# Minibinder variants against a bacterial BclA C-terminal domain

An arginine stood out among the many small and uncharged side chains at the site on the target, a bacterial BclA C-terminal domain-containing protein.

Target sequence: MPPDNAATVAPGTDVEFPQDGPTSATDITRTGAGSFNLAAIGTYAVNWQVPVTEAGQLLLTLNGADLAYTVVGRATGTNQIVGSSLITTTVINSILTVRNPAGNPVALTITPLAGGTRPVSASLVITQLQ

Starting minibinder, 70 residues: DNNGPFKLLIIYRFKGAEDPIQKEIFKLFAEQFKFVNQGDRKGVLATFYKTRDKQIELADKLEKEAKEEQ

Here is the predicted structure of the unmutated complex.
């Protein structure tokens, strides 16, 4: 049973990833259910998959600001939104989130089944490259 | 602690493992973690992009399955 079945991610709010997974570092760390500290100034490869029931978009934010070049989405419901972006930070301790951008018309319902009968994952992978 | 040039954090909302494409994605996560620990930049980048491609493959499969049930 998934530990967190939060119903929706409203426009302007962040996707929550409450389960910790493996890490090789102490300087990429959780600051909340959907927020992560990138301690070093650098370049990060960020990958996510988020299964949803609605057509929609997600993007990355740094320090609360939308990174428009990271926006991805799918035009059909009951699928997963996959993002894969290289991002660069300019200040120490930058905060990274995955957001349903403000102004989108639709809240996103996150589901482990995503239209199928076999559970899939919702995951976020943050890799510092530089 | 990893003292190489690469650092990795993997985080989940759910960790479902029954879909065969999702299982392949988890193998790619393990490969990326290995390349991070080895400091292998080419391996890290290759697995980063392979993961994206495999996740898109899964998204296409789920979309097709949803349409077939309508």
């Amino acid at each position: 049973m998934p530990p967190d079945n939060a119903a929706t991610v409203a426009p302007g709010t962040d996707v929550e990833f409450p389960q910790d997974g493996p890490t090789s570092a102490t300087d990429i760390t959780r600051t909340g259910a959907g927020s992560f500290n990138l301690a070093a100034i650098g370049t990060y490869a960020v990958n996510w998959q988020v299964p949803v029931t609605e057509a929609g978009q997600l993007l990355l934010t740094l320090n609360g600001a939308d990174l428009a070049y990271t926006v991805v989405g799918r035009a059909t419901g009951t699928n997963q939104i996959v993002g894969s972006s290289l991002i660069t930070t300019t200040v120490i301790n930058s905060i990274l989130t995955v957001r349903n951008p403000a102004g989108n018309p639709v809240a996103l319902t996150i589901t482990p089944l995503a239209g199928g009968t076999r559970p899939v994952s919702a995951s976020l992978v943050i890799t510092q490259l530089q | 602690d990893n003292n190489g040039p690469f650092k990795l954090l993997i985080i989940y909302r759910f960790k479902g493992a029954e879909d065969p494409i999702q299982k392949e994605i988890f193998k790619l996560f393990a490969e990326q973690f290995k390349f991070v620990n080895q400091g292998d930049r080419k391996g890290v980048l290759a697995t980063f992009y392979k993961t994206r491609d495999k996740q898109i493959e899964l998204a296409d499969k789920l979309e097709k399955e949803a349409k077939e049930e309508q």

That arginine, target R74, formed salt bridges with D60 and E63 in the binder's second helix. The binder's strand made backbone hydrogen bonds with target segments Q19–S24 and A122–Q128, while its first helix lay against the side chains of target S121, S123 and V125. All structures and changes in binding described here were computed predictions, not experimental observations.

## Variant 1: R13Y and A66N

R13Y in the strand and A66N in the second helix left computed binding about level with the start, and neither was kept. Tyrosine gave up the arginine's salt bridge to target D4 but still lay against P18, I110 and A122. Asparagine added hydrogen bonds to the target backbone at T78 and A114, so gains and losses may have cancelled.

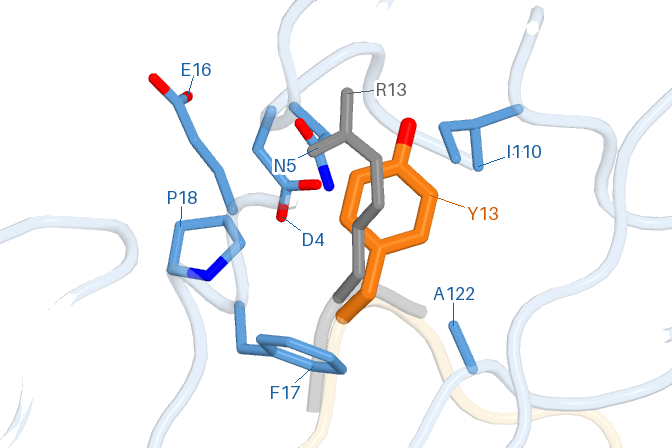
R13Y near target D4, P18, I110 and A122, with the old side chain in gray, the new one in orange and target residues in blue. Throughout, dashed lines are the polar contacts of just the one model drawn; a bond that most other predictions lack is treated as absent in the text.

## Variant 2: Q22L and F48R

With Q22L in the first helix and F48R in the second, predicted affinity decreased sharply, and the pair was dropped. Binder Q22 had hydrogen-bonded to target Q49 and S121, and F48 had covered a partly hydrophobic patch including target A45, V46 and L86. Removing those bonds or putting a charge on that patch could each be costly, but the variant could not be placed reliably on the target.

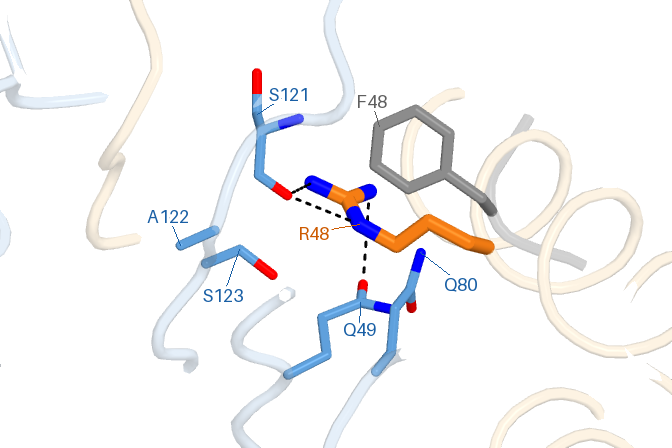
F48R with target Q49, Q80 and S121–S123, the old binder laid onto the new pose.

## Variant 3: E63I

E63I, in the second helix, had a neutral predicted effect and was not adopted. Isoleucine exchanged a salt bridge to target R74 and a hydrogen bond to T76 for contact with N79. Those polar bonds apparently added little net benefit, perhaps because water competes for such groups.

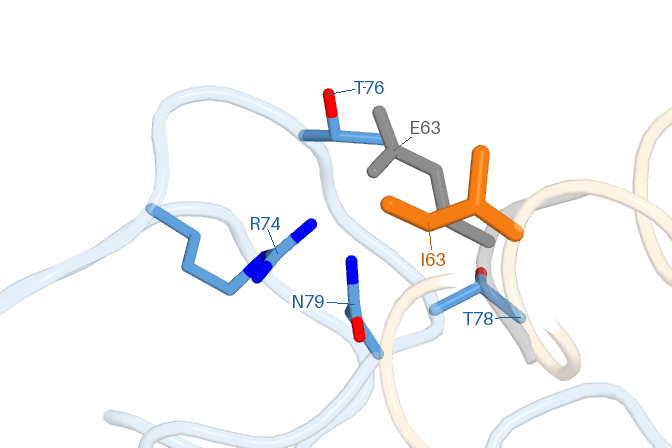
E63I beside target R74, T76 and N79.

## Variant 4: L9K and Y12S

The strand substitutions L9K and Y12S matched the start in silico and were set aside. Lysine still touched target I28, as its long hydrocarbon stem allows, and added a salt bridge to D20. Serine lost the ring's contacts with target G21 and S123. Both positions retained their backbone hydrogen bonds, which may explain the tolerance.

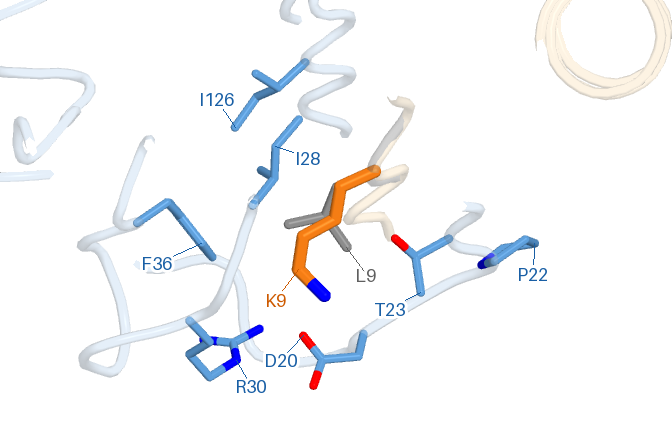
L9K among target D20, T23, I28 and I126.

## Variant 5: N37S

N37S, in the first helix, made no appreciable difference to predicted affinity and was not kept. Asparagine had only grazed target S24 and serine found no lasting partner, consistent with a peripheral position.

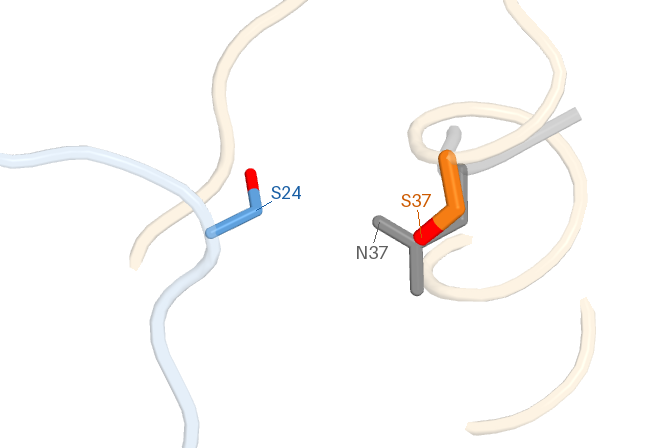
N37S near target S24.

## Variant 6: F29S

After F29S in the first helix, computed binding held steady, leaving the start as the best design so far. Phenylalanine had rested on target S123 and V125, whereas serine made no stable contact. The ring alone seemed to contribute little.

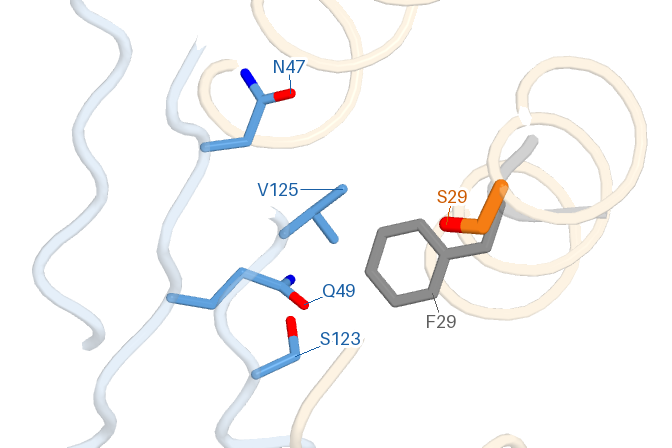
F29S with target N47, Q49, S123 and V125.

## Variant 7: F29Y

With F29Y at the same position, computed binding went up, and this became the best design so far. Tyrosine preserved the ring's contacts with target S123 and V125 and added a hydrogen bond to S123. Since serine had brought no gain, the likely advantage was a hydroxyl held far enough out to reach this polar surface.

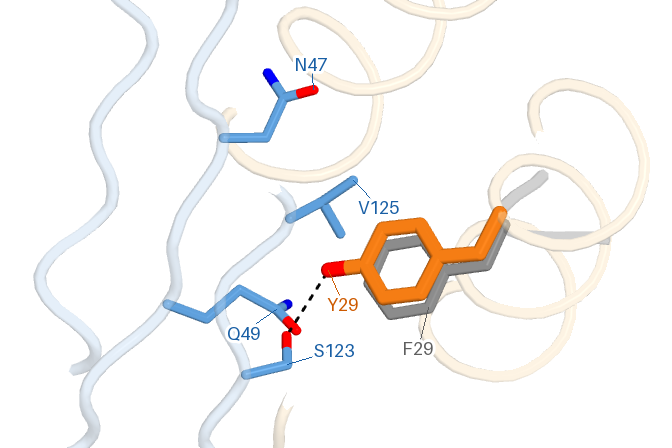
F29Y with target N47, Q49, S123 and V125.

## Variant 8: F6L and I11V

F6L, in the loop before the strand, and I11V, within it, together outperformed the best design so far in silico and were carried forward. Leucine still met target L129, and valine still sat against F17, F36 and L124. Elsewhere, binder Y29 gained a hydrogen bond to target Q49. Smaller hydrophobic side chains may have let the binder settle better, but the unchanged local contacts did not explain the gain.

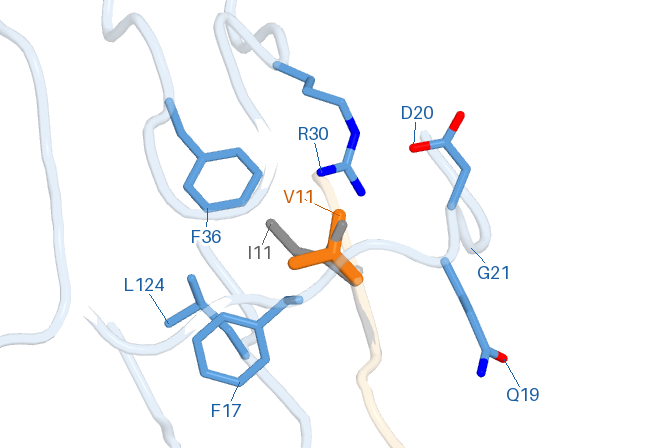
I11V among target F17, F36 and L124.

## Variant 9: F26Y

F26Y, in the first helix, left predicted affinity essentially unchanged and was not retained. A hydrogen bond to target S121 replaced the ring's packing there, while binder Q22 lost its bond to the S121 backbone. The exchange was apparently an even one.

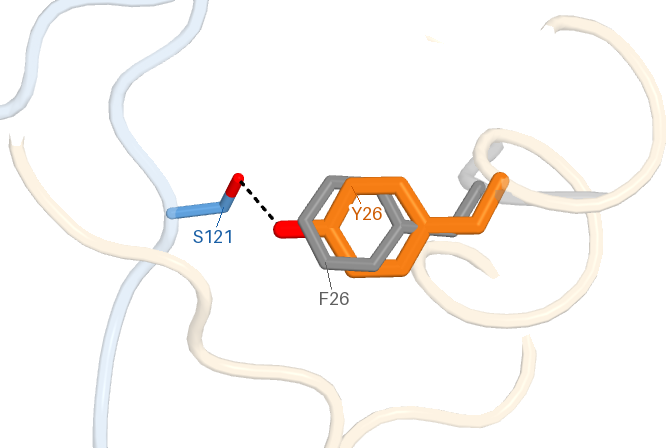
F26Y beside target S121.

## Variant 10: Y12V and F14Q

For Y12V and F14Q in the strand, the predicted effect was negative, and both were discarded. Valine retained the backbone bond to target Q19. Glutamine bonded to target D4 but lost phenylalanine's contacts with I110–P112, S121 and A122, including the backbone pairing with A122. Because position 12 had tolerated serine in variant 4, losing F14 was the likelier cause, though it was not tested alone.

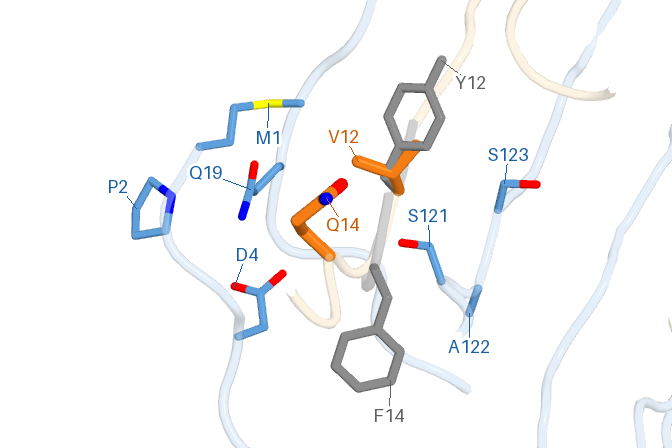
F14Q and Y12V near target D4, Q19 and S121–S123.

## Variant 11: K7L and L45M

Combining K7L in the strand with L45M in the second helix sent computed binding down, so neither was kept. Leucine preserved the backbone bond to target Q128 but lost contact with D27, while methionine reached target L86 and L129. Removing a positive charge beside the acidic D27 may have outweighed the added packing.

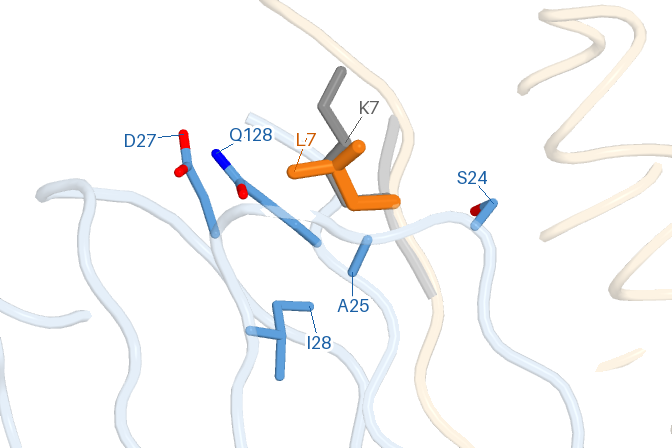
K7L with target A25, D27, I28 and Q128.

## Variant 12: L6A and A59L

L6A in the opening loop and A59L in the second helix underperformed in silico and were dropped. The short alanine at position 6 no longer reached target L129. At position 59, leucine stayed against target V82 but lost Q80, and its backbone bonded to N79. Either lost hydrophobic contact or awkward bulk in the helix could have been responsible.

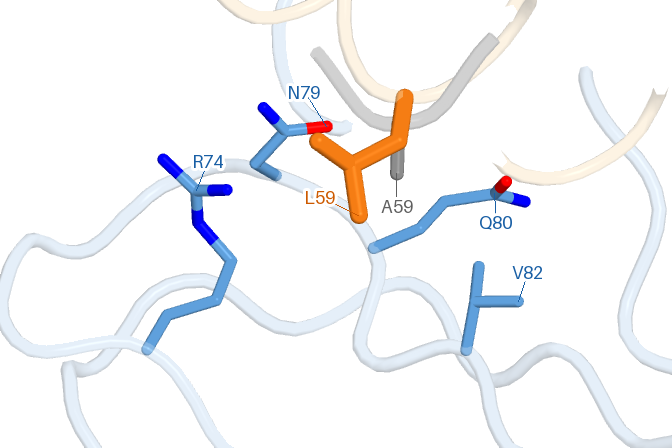
A59L among target R74, N79, Q80 and V82.

## Variant 13: D19P and F26L

When D19P, in the loop after the strand, accompanied F26L in the first helix, predicted affinity decreased, and the pair was rejected. Proline settled against target P119, leucine lost touch with S121, and binder F14 lost its backbone bond to target A122. A stiffer loop or the missing ring may have disturbed the end of the strand.

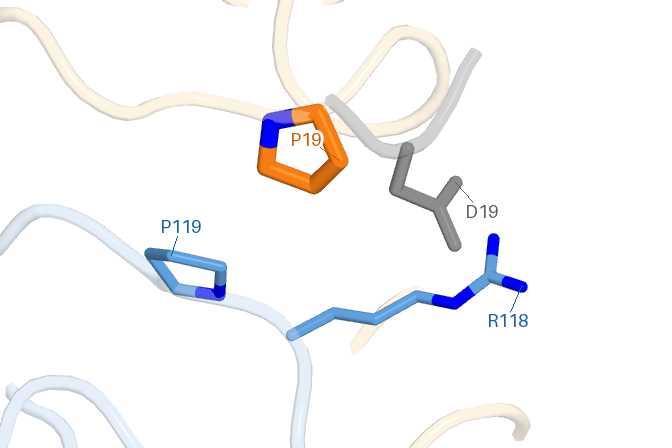
D19P near target R118 and P119, the old binder laid onto the new pose.

## Variant 14: R41W and Q55I

R41W and Q55I, both in the second helix, were neutral in silico and were not carried forward. Tryptophan maintained a hydrogen bond to the backbone of target L129. Isoleucine stayed against target V82 and exchanged Q49 for N47, suggesting that position 55 did not require a polar side chain.

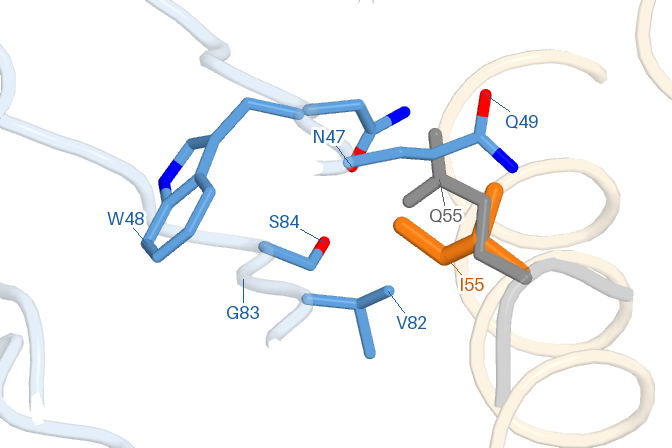
Q55I beside target N47, Q49, V82 and S84.

## Variant 15: L8I and A66Y

L8I in the strand and A66Y in the second helix increased predicted affinity, and both joined the best design so far. Isoleucine, whose branched shape suits strands, kept the backbone bonds to target T23 and S24 and added contact with V125 and T127. Where alanine had only brushed target T78, tyrosine spread across G77, T78 and G115. Glycines leave backbone accessible to a flat ring, so either substitution could have helped.

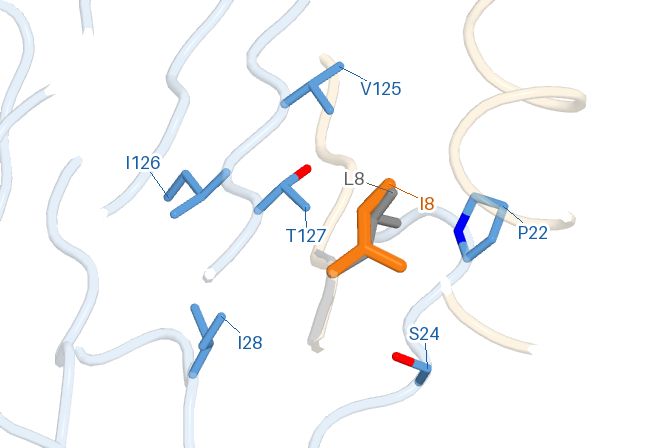
L8I with target S24, V125 and T127.

## Variant 16: I8S and Y12H

The strand pair I8S and Y12H had a negative predicted effect and was not adopted. Serine kept its backbone bonds but lost target V125. Histidine formed a hydrogen bond to target S123, while binder Y29 lost its own bond to that residue. Reduced hydrophobic packing and competition for S123 were both plausible causes.

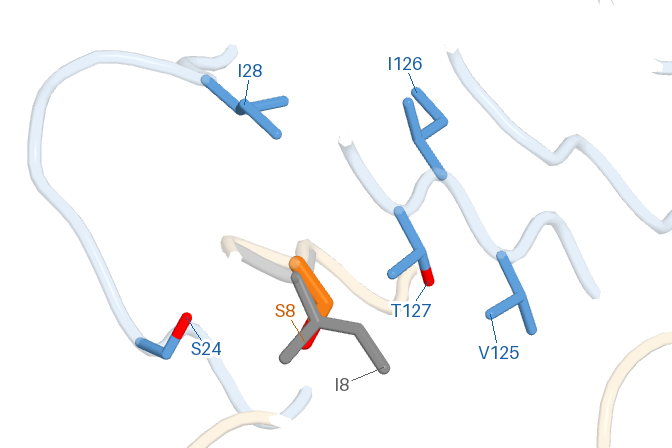
I8S with target S24, V125 and T127.

## Variant 17: I25L

Following I25L in the first helix, computed binding went down, so isoleucine stayed. It had leaned against target Q49, which leucine scarcely reached, and binder G16 also lost its backbone bond to target S121. As the two side chains are isomers, shape probably mattered more than hydrophobicity.

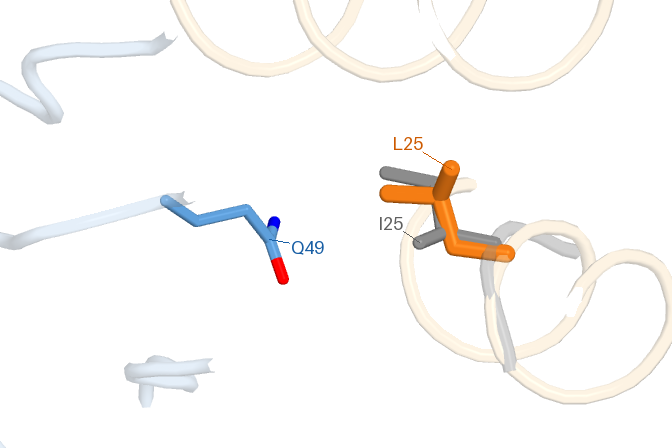
I25L beside target Q49.

## Variant 18: D19N and F26Y

D19N in the loop and F26Y in the first helix performed on a par with the best design so far in silico, and were not kept. Asparagine met target V120, and tyrosine remained against S121. Binder F14 gained contacts, possibly offsetting the loss of a salt bridge between binder E65 and target R118.

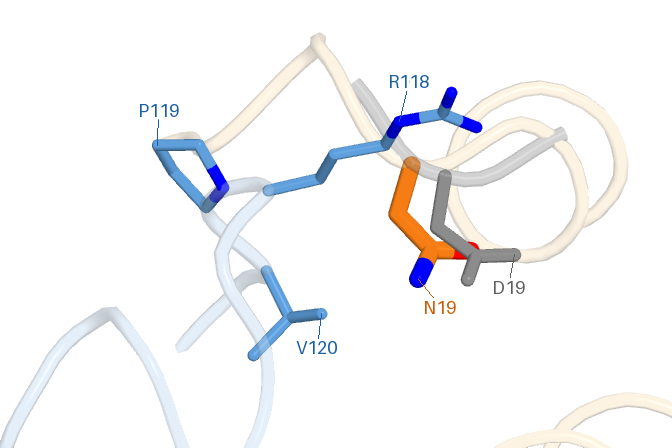
D19N near target R118, P119 and V120.

## The overall best design

Variant 15, carrying F6L, L8I, I11V, F29Y and A66Y, was the overall best and far outperformed the start in silico, with a confidently predicted interface.

Final sequence: DNNGPLKILIVYRFKGAEDPIQKEIFKLYAEQFKFVNQGDRKGVLATFYKTRDKQIELADKLEKEYKEEQ

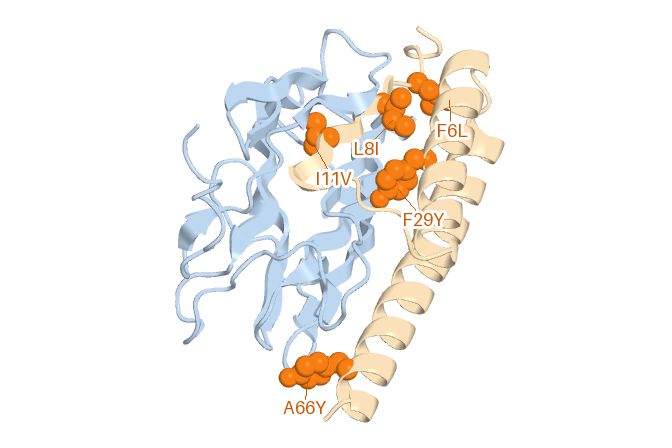
The final complex, with the target in pale blue, the binder in pale orange and side chains that differ from the start as orange spheres.

## What this target wants from a binder

The predictions favored a binder strand, positions 7–14, paired through its backbone with target Q19–S24 and A122–Q128. Its preferred side chains were largely hydrophobic: I8 against target V125 and T127, V11 against F17, F36 and L124, and aromatic F14 against I110–P112. Binder L6 covered target L129, and K7 supplied a positive charge beside target D27.

In the helices, the clearest evidence supported Y29, offering a ring and a hydroxyl to target S123, and the branched I25 against target Q49. The favored design also placed polar Q22 and an aromatic residue 26 by target S121, F48 over target A45 and L86, small A59 by target Q80, and Y66 on the glycine-bearing loops. Most of these preferences came from paired substitutions and were therefore less certain.

Changes to avoid, as predicted, were I25L and especially Q22L with F48R. Pairs that shrank position 6 or 8 to alanine or serine, removed K7 or F14, enlarged A59, or combined P19 with L26 also lowered computed binding. New hydrogen bonds or salt bridges did not reliably raise it, and positions 37 and 63 tolerated the substitutions tried.